# Binder side chains at the surface of Ribonuclease VapC

The target was Ribonuclease VapC from Lentisphaerota.

Target sequence: MKQTLILDTNVIIRYLVNDVPNKADDCEKLFNDARAGKVRLFVSDICVAELVWTLKSYFHLDNEDIYGKTVAIINTPGFYFSDEALLLDAITRLKEKNVDFADAYNASLAARNGMKISSYDRDYRKFSDVTAVEPPDFE

Starting minibinder sequence: MEKKYKTVRFRYKGKLQSIRVPEDIRGRNLVKAIAKQVGEDVKKLSNQVLFDYQFKGDEIEIN

In silico complex, binder last:
Amino acid sequence: MKQTLILDTNVIIRYLVNDVPNKADDCEKLFNDARAGKVRLFVSDICVAELVWTLKSYFHLDNEDIYGKTVAIINTPGFYFSDEALLLDAITRLKEKNVDFADAYNASLAARNGMKISSYDRDYRKFSDVTAVEPPDFE
Amino acid sequence: MEKKYKTVRFRYKGKLQSIRVPEDIRGRNLVKAIAKQVGEDVKKLSNQVLFDYQFKGDEIEIN
Repeated sequence: MKQTLILDTNVIIRYLVNDVPNKADDCEKLFNDARAGKVRLFVSDICVAELVWTLKSYFHLDNEDIYGKTVAIINTPGFYFSDEALLLDAITRLKEKNVDFADAYNASLAARNGMKISSYDRDYRKFSDVTAVEPPDFE
Repeated sequence: MEKKYKTVRFRYKGKLQSIRVPEDIRGRNLVKAIAKQVGEDVKKLSNQVLFDYQFKGDEIEIN
């Protein structure tokens, strides 16, 4: 049975920044080993959220580019996720409604599970399948 | 022993280009090769070239 590792976001970021050649090569080899089936890399929802934030805030990508890159990560051979469909729905909401990933992710969870969202954020109004209520109004 | 090369396609500021590189080229060396061909700083291109090369597996987009 192949080993599974938690993939820290910093490994992806180190590779993309490419400021220390030996480290960049080591990251690349790890991703290639995962693609080859030599190792499994678990990518948590937190890692995805951090990556999306970094693409937006550090690399200044627009939401269309962030969507395409996140889909590519989700589809990477050797990368594993707890719920790919949830993440795909969340990144789709981010692109279509121009909301941050945290709001999109919460909207995806709420819609899937029939939950209301307790929030002051008016961005949840953008989702017709989600009900957001302020804290006094949960009843 | 024959060295194998491949063509990597990329778009730089809207213009489609290609570059011949060794088949087993490391990503950081691909960045250097593309930077040399288009006359850009390696650091400006790194994240765009490396992401697409590693994770998308098709045309590299450089804005």

Everything said here about structures and binding was inferred from computed predictions, not measured.

## The hydrophobic face of the binder's second helix

The first trial, F55M, ranked far lower than the starting design, which remained the running best. Binder F55 had rested against target F31, I73 and F79, whereas the methionine variant could not be placed reliably on the target. A flexible chain was probably a poor substitute for a rigid ring in this hydrophobic patch.

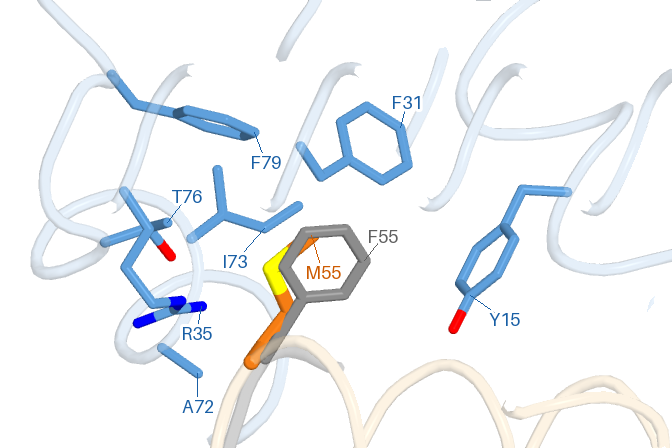
Binder mutation F55M near target F31, I73 and F79, with the old side chain gray, the new one orange and target residues blue. These views use one predicted model apiece and draw its polar contacts as dashes; the text goes by what most predictions agree on, which may be fewer bonds.

N47F ranked higher and became the running best. Binder N47 had touched target L16 and F59 and formed a backbone hydrogen bond with L16. Phenylalanine kept both neighbors and also reached target L55, L61 and K69. Covering this largely nonpolar surface apparently outweighed losing the backbone bond and a hydrogen bond between binder S46 and target N18.

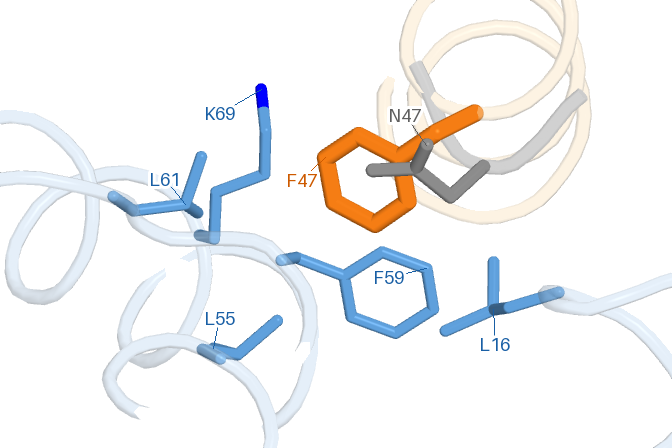
Binder mutation N47F with target L16, L55, F59, L61 and K69.

With F51Y, the design ranked lower, so F51 stayed. Either ring lay against target L16, K69 and I73, and tyrosine added a hydrogen bond to the K69 backbone. Nearby, target Y15 exchanged its hydrogen bond with the binder's L50 backbone for one with binder Q54. The new hydroxyl may not have repaid the cost of shedding water in these hydrophobic surroundings.

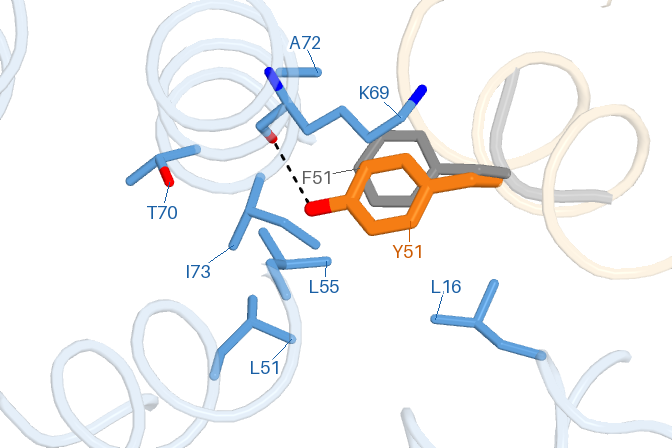
Binder mutation F51Y with target L16, K69, I73 and their neighbors.

F55Y ranked far lower than the running best and was dropped. Tyrosine retained the contacts of binder F55 with target F31, I73, T76 and F79, but not with Y15. New polar contacts from binder R26 and Q54 did not compensate. The patch seemed to favor a ring that was entirely nonpolar.

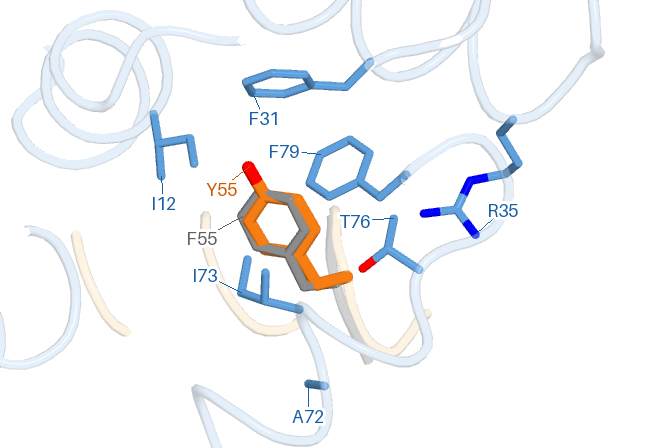
Binder mutation F55Y among target residues including F31, I73, T76 and F79.

## Around target Y15 and F59

The next trial, Y53R, ranked lower and was not kept. Binder Y53 had only grazed target E28, whereas arginine formed a salt bridge with it. However, the bridge between binder D52 and target K69 disappeared. Exposed charges are already well served by water, so the new pairing may have offered little in return.

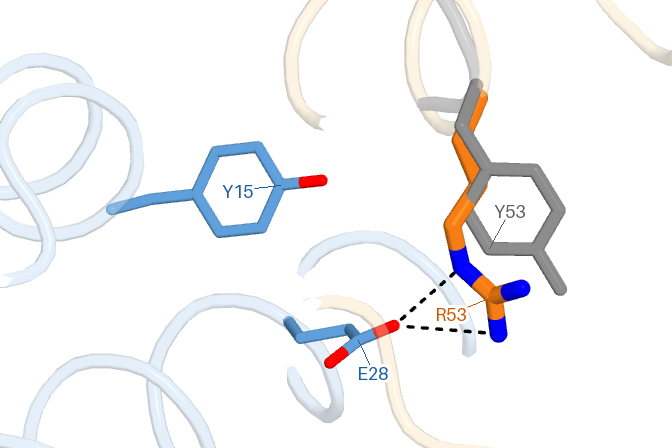
Binder mutation Y53R beside target Y15 and E28.

Shortening a side chain with L50A gave a design that ranked far lower, and leucine stayed. Binder L50 had nestled against target Y15, L16 and N18. Alanine preserved the backbone hydrogen bond to Y15 and still touched that residue, but reached neither L16 nor N18, probably leaving a gap.

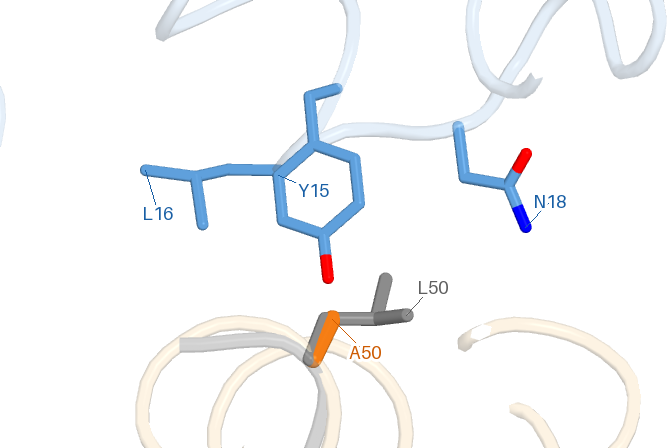
Binder mutation L50A with target Y15, L16 and N18.

F47K also ranked far lower and was discarded. Of the target surface that binder F47 had covered, lysine touched only F59, and binder F55 lost contact with target T76. A flexible, positively charged chain was presumably ill suited to a site lined by leucines and flanked by the target's own K69.

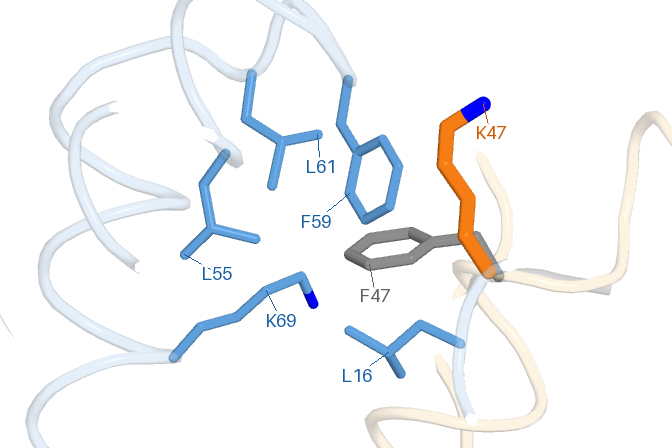
Binder mutation F47K with target L16, L55, F59, L61 and K69.

For L50F, the ranking was far lower, leaving the running best unchanged. Where binder L50 had fitted against target Y15, L16 and N18, phenylalanine left the whole binding arrangement uncertain. Taken with the alanine result, this suggested a space with strict limits on size and shape.

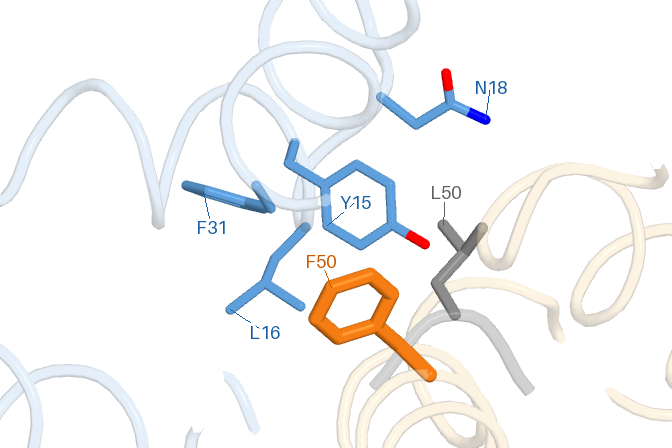
Binder mutation L50F near target Y15, L16, N18 and F31.

F47D ranked far lower and was set aside. Aspartate restored the backbone hydrogen bond to target L16 and touched L16 and F59, much as the original asparagine had, but lost the ring's contacts with target L55, L61 and K69. Added hydrogen bonds from binder S46 and Q54 did not rescue it. Like lysine, it seemed unable to replace broad nonpolar coverage.

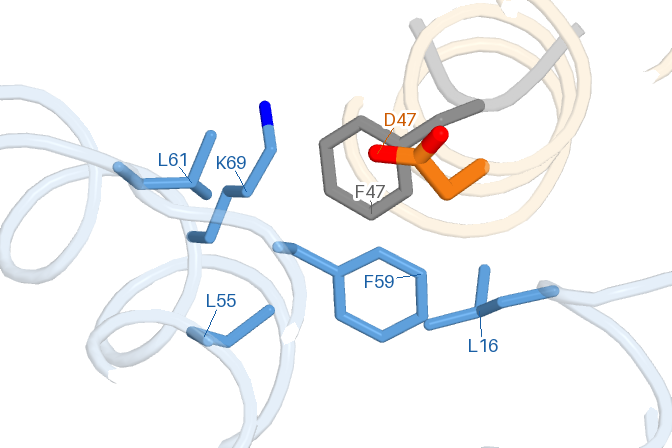
Binder mutation F47D with target L16, L55, F59, L61 and K69.

## Beside target K69 and F31

The F51L design ranked far lower, so phenylalanine was retained. Binder F51 had lain against target L16, K69 and I73, but with leucine no dependable placement of the binder emerged. Since leucine is hydrophobic too, the ring's size and flat shape probably mattered.

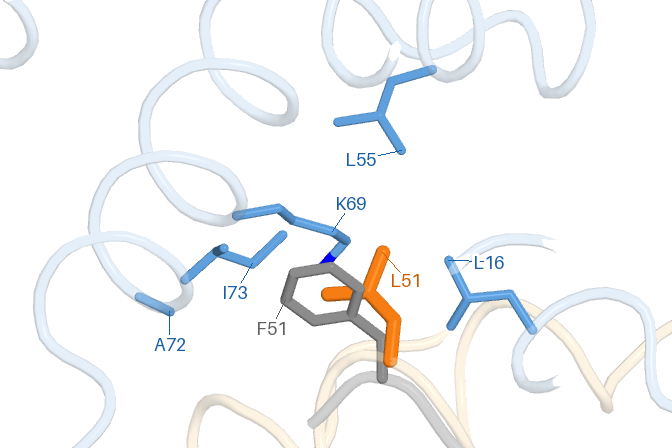
Binder mutation F51L near target L16, K69, A72 and I73.

D52Y ranked lower and was not carried forward. Binder D52 had formed a salt bridge with target K69, which tyrosine merely brushed. The mutation apparently gave up a complementary charge without finding useful surface for the ring.

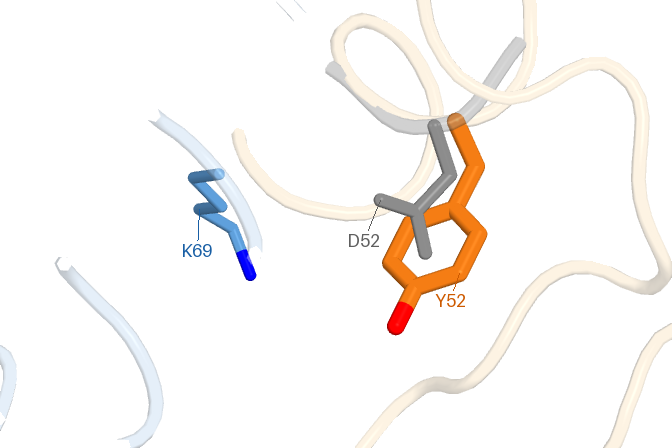
Binder mutation D52Y beside target K69.

With Q54I, the design ranked higher and became the running best, now carrying both F47 and I54. Binder Q54 had touched target Y15 and F31 and hydrogen-bonded to N32. Isoleucine gave up that bond, kept both aromatic neighbors and the backbone hydrogen bond to target R35, and added contact with E28. A branched hydrocarbon likely suited those rings better than an amide. The gain came despite losses elsewhere, including the salt bridge from binder D52 to target K69, which was therefore not indispensable.

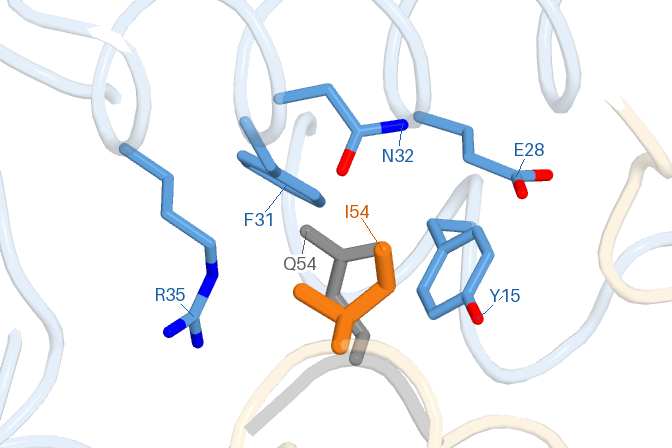
Binder mutation Q54I with target Y15, E28, F31, N32 and R35.

Y53F ranked about level with the running best and was not adopted. Either ring at binder position 53 made only glancing contact with target Y15 and E28, although binder I54 lost its contact with E28 in the variant. The hydroxyl seemed to contribute little at this edge of the interface.

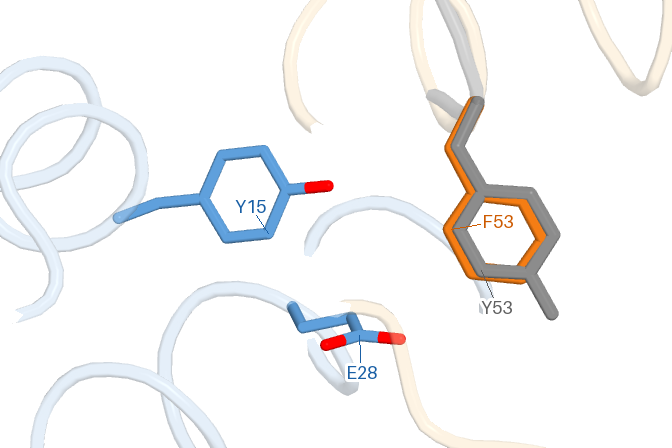
Binder mutation Y53F beside target Y15 and E28.

## The binder's second helix and second strand

F51M ranked far lower, and F51 again stayed. Methionine still touched target L16, K69 and I73 but no longer reached A72, and binder F47 lost contact with target K69. Binder D52 regained its salt bridge without rescuing the design. Together with the leucine and tyrosine results, this pointed to a preference for an aromatic ring with no polar group.

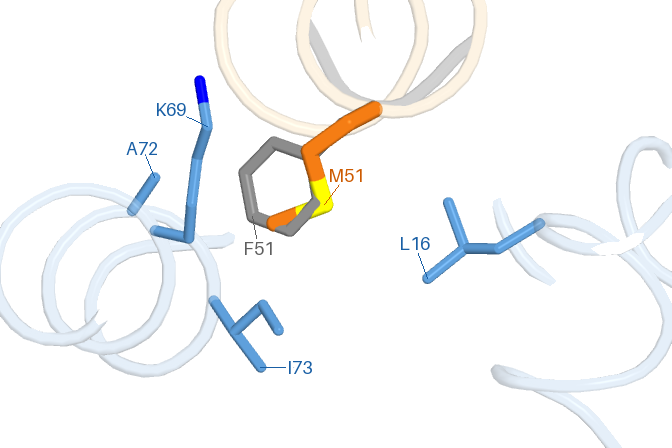
Binder mutation F51M with target L16, K69, A72 and I73.

The F47V trial ranked far lower and was dropped. Valine touched target L16 and F59 but fell short of L55, L61 and K69, while binder F51 lost contact with target A72 and I73. New polar contacts from binder Q48 and D52 did not make up the difference. Hydrophobicity alone appeared insufficient here without the ring's reach.

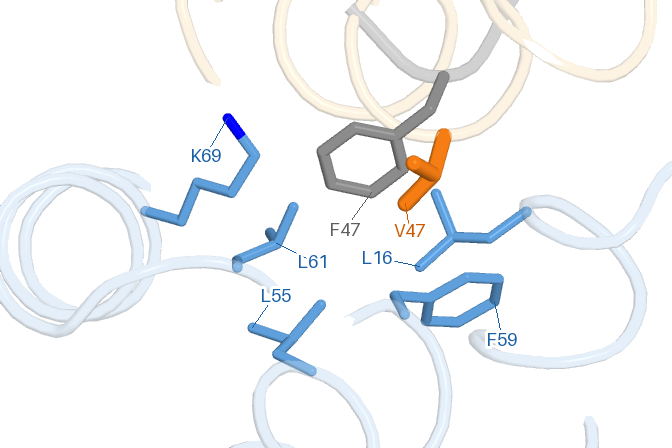
Binder mutation F47V with target L16, L55, F59, L61 and K69.

P22L ranked about the same as the running best, which was retained. Neither proline nor leucine at this position in the binder's second strand made consistent contact with the target, in keeping with the neutral result.

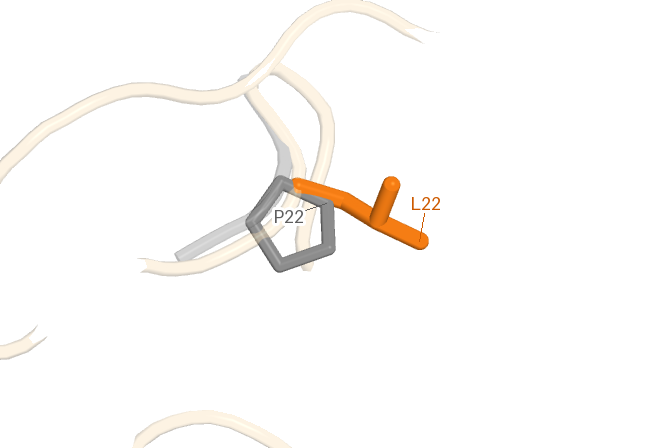
Binder mutation P22L, with no target residue close enough to be drawn.

## What this target asks of a binder

The best design overall carried N47F and Q54I. It ranked far higher than the start, and its interface was predicted with confidence.

Final sequence: MEKKYKTVRFRYKGKLQSIRVPEDIRGRNLVKAIAKQVGEDVKKLSFQVLFDYIFKGDEIEIN

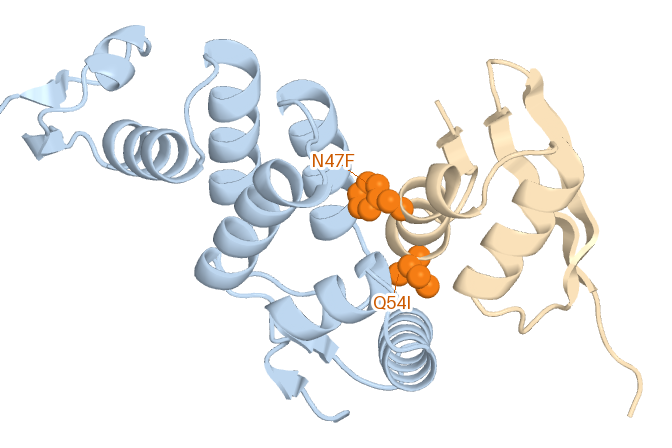
The whole final complex, with the target pale blue, the binder pale orange and side chains that differ from the start as orange spheres.

The predictions favored a hydrophobic face on the binder's second helix, carried by positions 47, 50, 51, 54 and 55. Phenylalanine was preferred at 47, spanning target L16, L55, F59, L61 and K69; at 51, against target L16, K69, A72 and I73; and at 55, against target F31, I73, T76 and F79. Position 50 favored medium-sized leucine beside target Y15 and L16, and position 54 favored isoleucine over glutamine against target Y15 and F31.

At the rim, the models preferred aspartate to tyrosine at binder position 52 and either tested aromatic residue to arginine at 53. Binder R28 kept a salt bridge with target D25, though its importance was never tested.

The predictions argued against charged or small side chains at binder position 47, either alanine or a bulky ring at 50, and hydroxylated rings or nonaromatic substitutes at 51 and 55. Extra hydrogen bonds and salt bridges did not offset a poorer fit of this hydrophobic face.